A site rich in aliphatic and aromatic side chains, with polar and charged groups among them, poses a double problem: a binder must cover the greasy surface without stranding those groups away from water. The target here was a response regulator from Roseivirga, possibly a single domain of the protein.

Target sequence: MSLLRPKHSELDILLLEDSARDAELIVRSIEDNSAKASIAVVGSVQEAMHYLEKEGGYEHVSKPNLIMLDLTLPKESGIGFLDFVKTDDRFRTIPVIVLTSMQADSAVRDSYAKYANCFFNKPDNLSDLTSMVNSITNFWSSVAILPKQE

The starting design was a three-helix minibinder of 69 residues: MEETERERMRRMKAEVFLELLRSAWEGADPEHRERLRRLYDRLRELIEAGDFDEAEAEVAAFEEWVKSQ

Structure prediction before any mutation:
């Protein structure tokens, strides 16, 4: 059925996560923590781009207002996705949060840090990952109600 | 000196909030931008000192202030 929560949700998250286990954990953390957030998961950069373009089975999805990238894959596809998002007028205002493995080499991490609104080292263990995800979603739920610059 | 698991978690949460706060202030109006910057500076001091009770109190106060807007 619908991959999205009812219209009363205020945070609409697109999660790019290539690990089914991590995706499950992140989704559960968000659902347990906030009734006002909805989350859609895509497993690859290609799928994420189709989601944003509303193509390939995504013709009826809503536009997200927060993107979370949890990548352990080669950097060139992740950087290409970030460049696409940040240079397209339709998407460039969507905040992008990058989670990356601490094992990623410094050049990969530096490349992502250049494009993302926030960049975090992905924790090794479940409770830290859950806590980090909850902190991110709680913050963006709060910030979304701050008055905007005039 | 080694941190307990609880202290490590509290530090991580505070550091995540700190980075999110830094990322948010560009889009805030001038009055809120200055408040965010002052909170950022204060939290950084508290985290460095390991004063997580006070850091968490500052976060809670900020969140309450946001709800009142």
């Amino acid at each position: 059925m619908s991959l999205l929560r009812p219209k009363h949700s205020e945070l609409d998250i697109l999660l790019l996560e290539d690990s089914a286990r991590d995706a499950e954990l992140i989704v559960r953390s968000i659902e347990d923590n906030s009734a006002k957030a909805s989350i859609a998961v895509v497993g690859s950069v290609q799928e994420a781009m189709h989601y944003l373009e509303k193509e390939g089975g995504y013709e009826h999805v809503s536009k997200p207002n927060l993107i979370m990238l949890d990548l352990t894959l080669p950097k060139e596809s992740g950087i290409g996705f970030l460049d696409f998002v940040k240079t397209d007028d339709r998407f460039r205002t969507i905040p992008v949060i990058v989670l990356t493995s601490m094992q990623a080499d410094s050049a990969v991490r530096d490349s992502y840090a250049k494009y993302a609104n926030c960049f975090f080292n992905k924790p090794d263990n479940l409770s830290d990952l859950t806590s980090m995800v909850n902190s991110i979603t709680n913050f963006w739920s709060s910030v979304a109600i701050l008055p905007k610059q005039e | 000196m080694e941190e307990t698991e609880r202290e490590r978690m509290r530090r991580m949460k505070a550091e995540v909030f700190l980075e999110l706060l830094r990322s948010a202030w560009e889009g805030a109006d001038p009055e809120h931008r200055e408040r965010l910057r002052r909170l950022y500076d204060r939290l950084r001091e508290l985290i460095e000192a390991g004063d997580f009770d006070e850091a968490e109190a500052e976060v809670a106060a900020f969140e309450e202030w946001v709800k009142s807007q």

All structures and changes in binding were computed by a model that assessed predicted interfaces, and none was measured. At each step, a script applied swaps to the working design, the best one so far. Residues numbered up to 69 below belong to the binder, and all higher numbers to the target.

## Step 1: L20W/D29Q

L20, in helix 1, lay against target C118, F120, I136 and F139, while loop residue D29 grazed P147, K148 and Q149. The predicted effect was strongly negative. The variant could not be placed reliably on the target. Tryptophan may have been too bulky for the leucine's space, although the swaps were not tested separately.

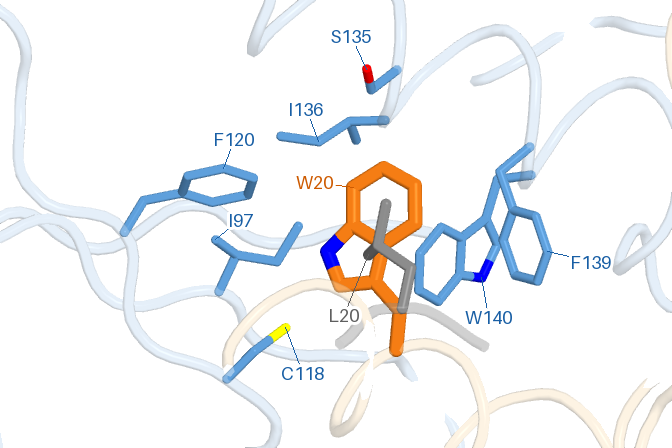
L20W, with the old side chain in gray, the new one in orange and target residues, including F120, I136 and F139, in blue. These views use one predicted model apiece and draw its polar contacts as dashes; the text counts only contacts that most of the models share.

## Step 2: E5D/D29H

E5, in helix 1, sat near the similarly charged target D128, and D29 skimmed P147 through Q149. Predicted binding was essentially unchanged, and the starting design was retained. D5 had no lasting contact, H29 rested on P147, and binder V16 lost target S135. Any relief of charge repulsion was apparently small or offset.

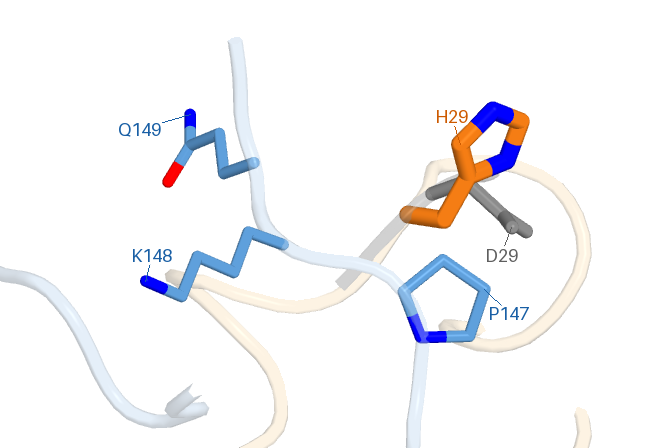
D29H beside target P147, K148 and Q149.

## Step 3: A28Y/E31P

Loop residue A28 only brushed target Q149, and E31, in helix 2, had no stable partner on the target. The pair was predicted to boost binding and entered the working design. Y28 hydrogen-bonded to the V143 backbone and nestled against V143, L146, P147 and K148. Binder A24 also gained W140, although some other helix 1 contacts lapsed. Tyrosine plausibly suited this spot by pairing a broad ring with a hydrogen-bond donor. P31 made no steady contact but may have contributed by stiffening the start of its helix.

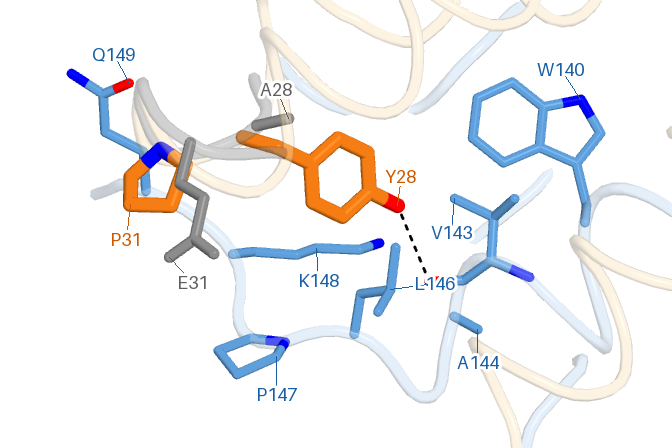
A28Y/E31P with target V143, L146, P147 and K148.

## Step 4: K13M/R22I

In helix 1, K13 and R22 made glancing contact with target S131 and N117, respectively. These swaps were expected to hurt considerably. M13 settled against S131 and S135, I22 had no persistent contact, and the hydrogen bonds from binder G27 and R33 to Q149 disappeared. Those indirect losses may have outweighed the added packing.

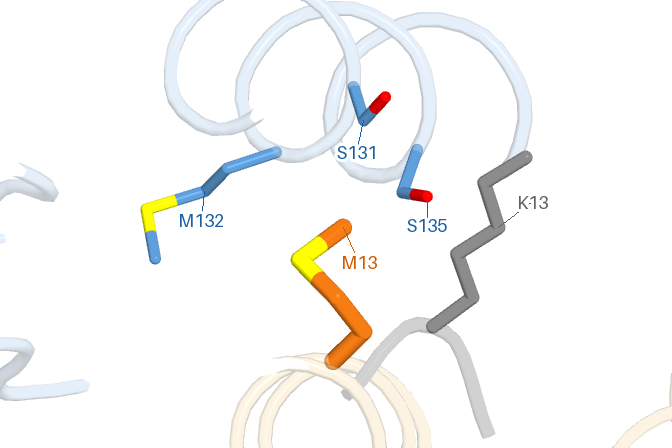
K13M near target S131, M132 and S135.

## Step 5: F17E/D29E

F17, in helix 1, leaned on target F139, and D29 now lay against Q149. Binding was predicted to diminish sharply. E29 kept the Q149 contact, whereas E17 scarcely reached S135 and F139. Trading an aromatic ring for a carboxylate beside a hydrophobic residue was the likelier cause.

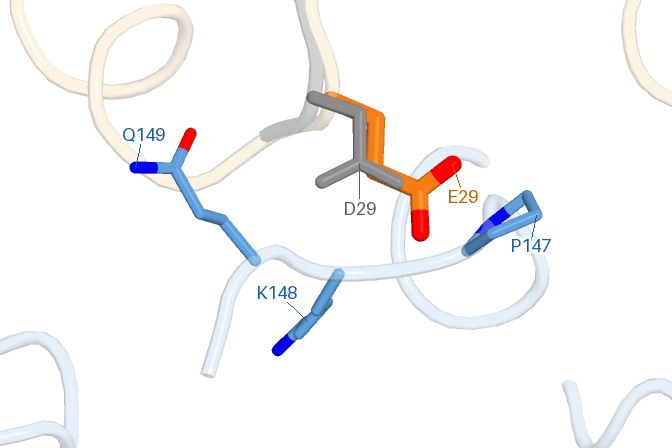
D29E alongside target P147, K148 and Q149.

## Step 6: F17D/Q69M

F17 contacted target F139, and the binder's terminal Q69 met L146. The swaps had a large negative predicted effect. No trustworthy binding arrangement emerged, so contacts could not explain the result, but it was consistent with an acid being a poor substitute for the ring at position 17.

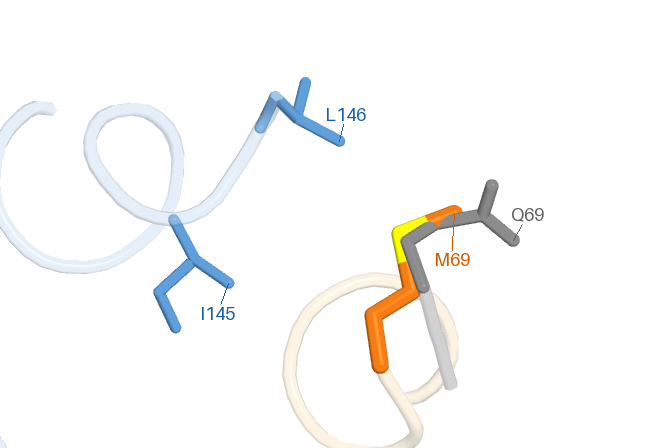
Q69M near target I145 and L146, with the variant superimposed on the earlier design's pose.

## Step 7: L20D/F62M

L20 sat among target F120, I136 and F139, while F62, in helix 3, touched V143. This combination was expected to hurt severely. The binder's placement became uncertain. Burying aspartate among nonpolar side chains would probably be costly, and losing the F62 ring may have added to that cost.

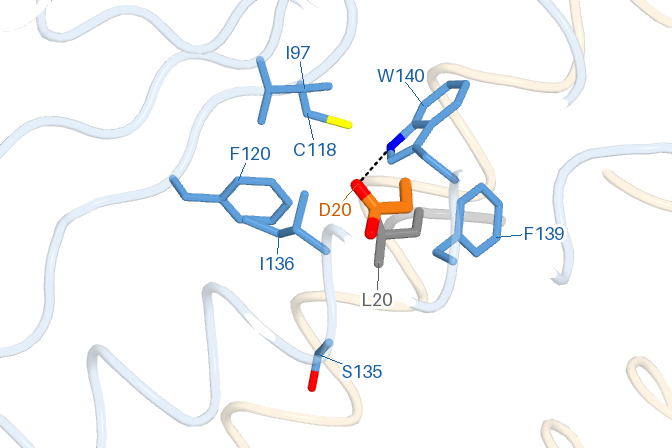
L20D with target F120, I136, F139 and W140.

## Step 8: K13R/L20I

K13 lightly touched target S131, and L20 engaged F120, I136 and F139. The pair was predicted to diminish binding. R13 remained peripheral, while I20 contacted I136, F139, W140 and V143 but not F120. Binder L21 and A24 both lost F139. Isoleucine branches closer to the backbone than leucine, which may have disturbed the fit of the surrounding helix.

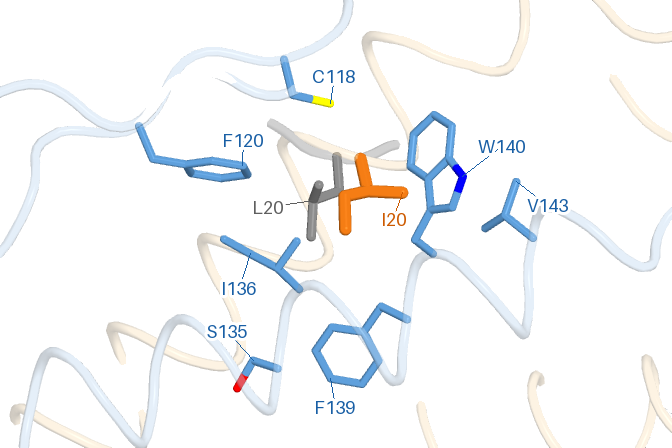
L20I among target F120, I136, F139, W140 and V143.

## Step 9: E19G/D29T

E19, in helix 1, rested on target F120, and D29 on Q149. Here the predicted effect was negative. G19 only skimmed N117, C118 and F120, and T29 contacted P147. Glycine removes side-chain packing and tends to destabilize helices, either of which could have mattered.

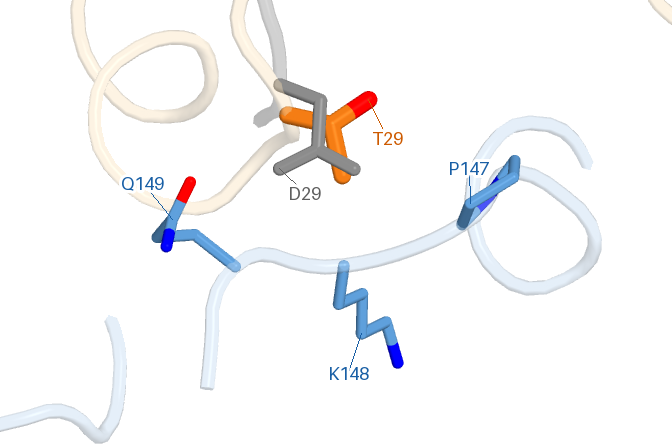
D29T next to target P147, K148 and Q149.

## Step 10: L20F/L21Q

Both helix 1 leucines touched target F139, with L20 also reaching F120 and I136. Replacing them was expected to hurt greatly. The model found no dependable orientation for the variant. Crowding by phenylalanine and the loss of nonpolar surface at position 21 were both possible causes.

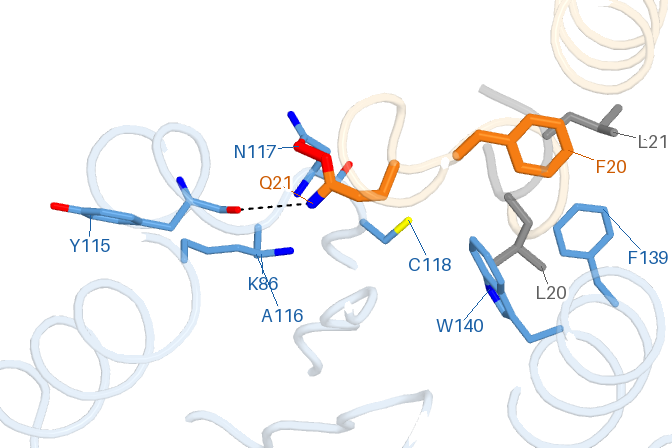
L20F/L21Q with target N117, C118, F139 and W140.

## Step 11: S23I/E26M

Toward the end of helix 1, S23 abutted target N117 and E26 grazed Q149. The swaps were predicted to diminish binding substantially. I23 contacted both N117 and C118, while M26 found no stable partner. Binder A24 lost W140, Y28 lost L146, and the backbone hydrogen bond between G27 and Q149 vanished. The local gain seemingly came at the expense of the neighboring fit.

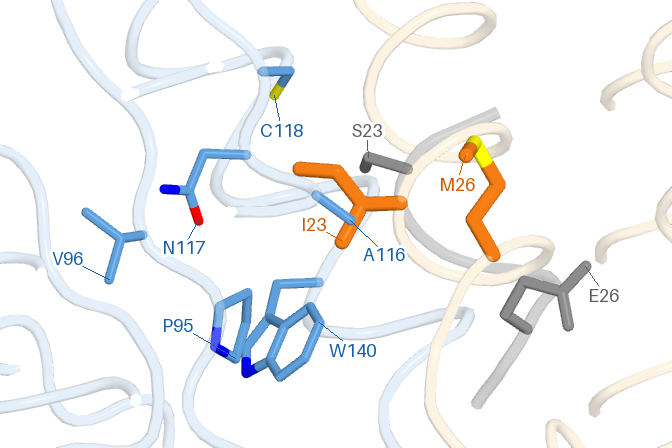
S23I/E26M near target N117, C118 and W140.

## Step 12: D53A/E63L

In helix 3, D53 had no sustained contact with the target, and E63 just reached S142. The predicted effect was positive, and both swaps joined A28Y/E31P in the working design. A53 stayed out of the interface and L63 only brushed N138 and S142, so direct contacts explained little. Elsewhere, binder E19 regained C118 and D29 exchanged Q149 for packing and a backbone hydrogen bond with P147, which Y28 released. Removing two acids may have stabilized the helix or eased repulsion.

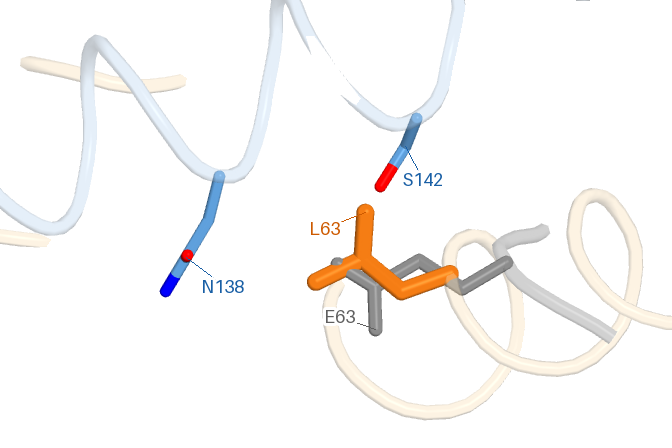
E63L beside target N138 and S142.

## Step 13: E19I/G27A

E19 lay across target C118 and F120, and G27, at the end of helix 1, shared a backbone hydrogen bond with Q149. The pair was expected to hurt badly. I19 kept both neighbors, but A27 lost that bond and merely grazed N117. Binder Y28 let go of V143, while H32 gained hydrogen bonds to P147 and Q149. A less favorable seating of the loop was a plausible explanation.

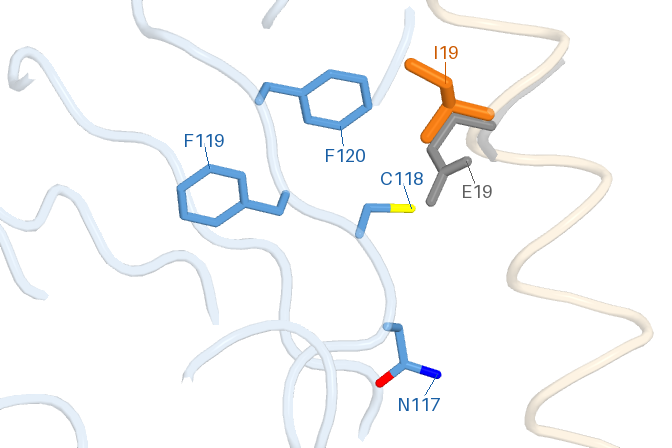
E19I with target N117, C118, F119 and F120.

## Step 14: E19K/G27R

The same positions were varied again, starting from E19 on target C118 and F120 and G27 bonded to Q149. The predicted effect was roughly neutral, and the swaps were not kept. K19 touched F120 and hydrogen-bonded to the F119 backbone. R27 preserved the Q149 bond, added one to the T93 backbone, and lay along P95 and W140. Loss of binder D29's hold on P147 may have canceled these gains. In this pairing, position 27 could accommodate a large side chain.

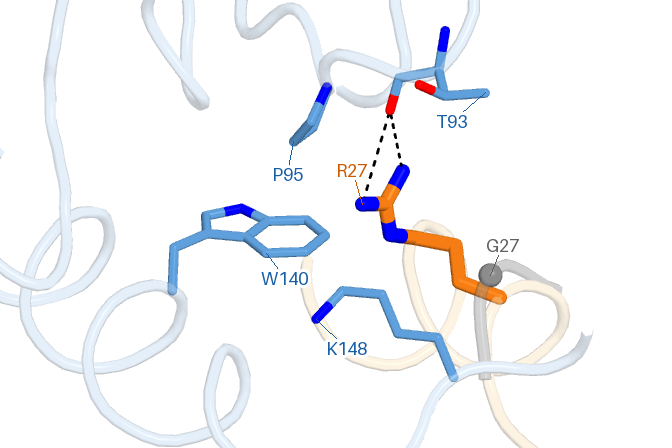
G27R among target T93, P95, W140 and K148.

## Step 15: E26D/Y28E

E26 marginally touched target Q149, while Y28 bonded to the V143 backbone and covered V143, L146 and K148. Binding was predicted to diminish markedly. Neither new acid held a steady contact, and the backbone bonds from binder G27 and D29 were lost. A new salt bridge between D29 and target K148 apparently could not compensate.

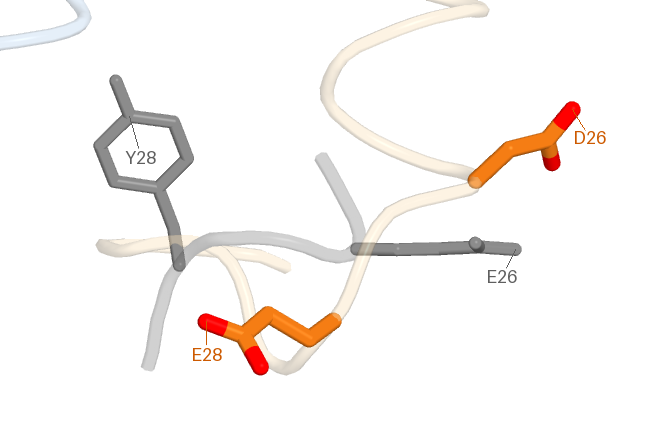
E26D/Y28E, with the old binder overlaid on the new pose and no target residue near enough to draw.

## Step 16: K13E/L21M

K13 skirted target S131 and S135, and L21 pressed against F139. A strongly negative effect was predicted. E13 hydrogen-bonded to S131 and M21 retained F139, so the local contacts offered no clear explanation. Binder D29 lost P147 and F62 lost V143, suggesting that the cost arose elsewhere in the interface.

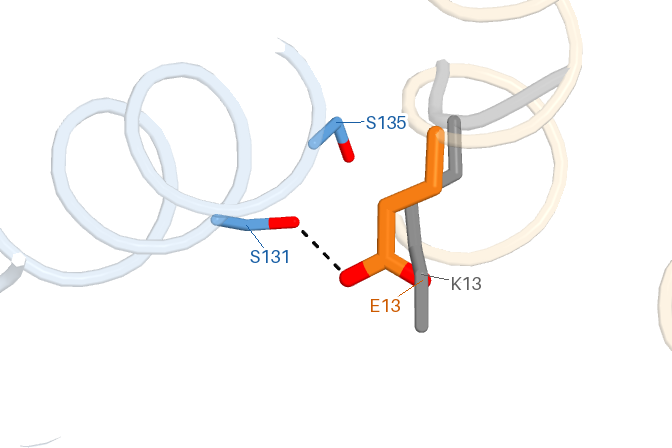
K13E beside target S131 and S135.

## Step 17: L21F/Y28E

L21 adjoined target F139, and Y28 spanned V143, L146 and K148. The pair was expected neither to help nor to hurt appreciably, leaving the working design in place. F21 stayed on F139, and E28 formed a salt bridge with target R92, although the G27 and D29 backbone bonds were again lost. The bridge or the new aromatic ring may have made up for the tyrosine. Set beside step 15, this suggested that the cost of Y28E depended on its companion swap.

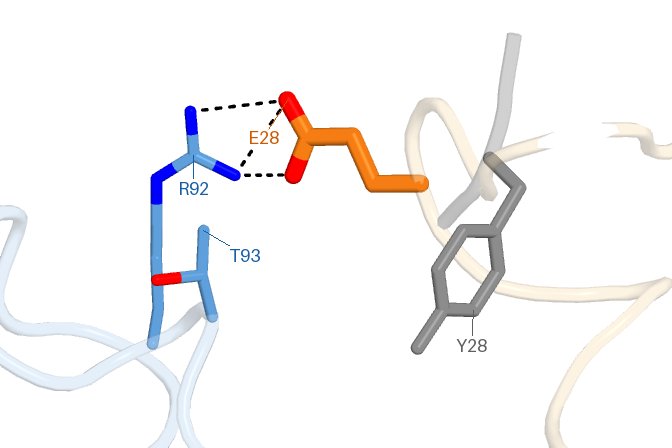
Y28E near target R92 and T93, with the old binder overlaid on the new pose.

## Step 18: R8T/Y28N

R8, in helix 1, formed a salt bridge with target D128, and Y28 held V143, L146 and K148. These swaps were predicted to diminish binding steeply. Neither replacement kept a lasting contact, and the binder shifted on the target, losing the G27 and D29 backbone bonds. Releasing both ends of the helix 1 region at once probably loosened its seating.

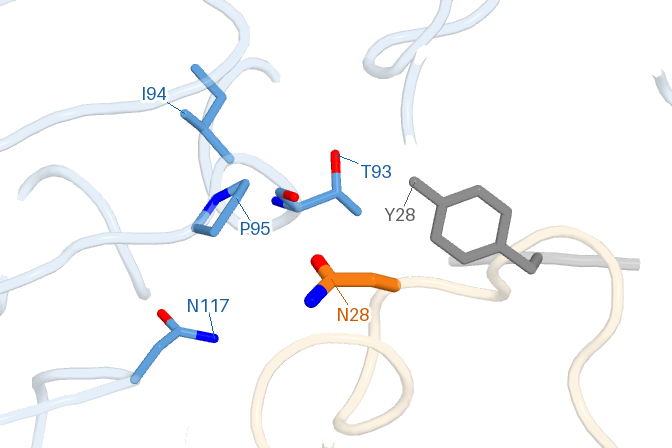
Y28N near target T93, I94, P95 and N117, with the old binder superimposed on the new pose.

## Step 19: L20D/Y28V

L20 fitted against target F120, I136 and F139, while Y28 engaged V143, L146 and K148. The predicted effect was large and negative. The binder moved, leaving D20 against W140 and V28 against L146. A charge on the hydrophobic face and a smaller loop residue with no hydroxyl could both have contributed.

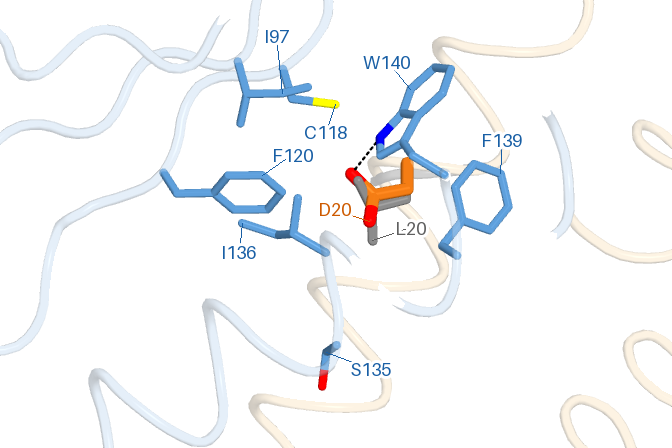
L20D amid target F120, I136, F139 and W140.

## The final design

The best design came from step 12 and carried A28Y/E31P/D53A/E63L. Together, these swaps were predicted to boost binding greatly over the start, and the interface was modelled with confidence.

Final sequence: MEETERERMRRMKAEVFLELLRSAWEGYDPPHRERLRRLYDRLRELIEAGDFAEAEAEVAAFLEWVKSQ

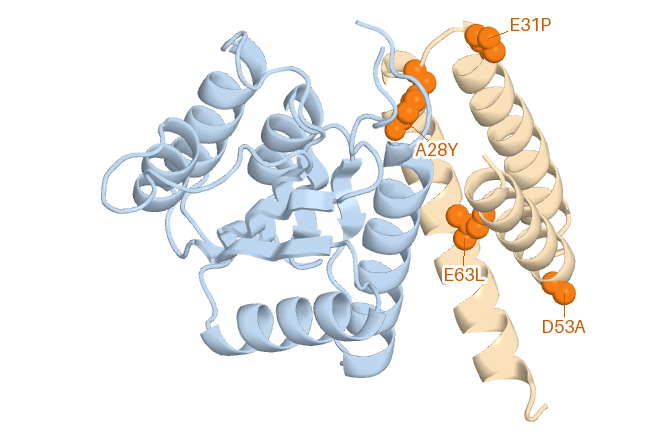
The whole final complex, with the target in pale blue, the binder in pale orange and the side chains of A28Y/E31P/D53A/E63L as orange spheres.

## What the predictions favored

The predictions favored a nonpolar face on helix 1, with binder V16, F17, L20, L21 and A24 covering target F120, M132, I136, F139 and W140. Leucine appeared best suited to position 20, since every variant with an aromatic, acidic or beta-branched replacement fared worse, though always with a second swap present. Both variants with an acid in place of F17 fared far worse.

Beyond that face, the favored arrangement had Y28 supplying ring packing and a hydrogen bond at target V143, with the G27 and D29 backbones bonded to Q149 and P147. Glutamate at 28 broke even only alongside L21F. The R8 salt bridge to target D128 remained at the other end, while hydrophobic F62, W65 and V66 covered V143, L146 and I145. Uncharged residues at 53 and 63 were favored as a pair, despite little direct contact.

The changes to avoid, on these predictions, were acids on the hydrophobic face, altered shape at position 20, and swaps that added a local contact while loosening the binder's hold on the target segment from V143 to Q149.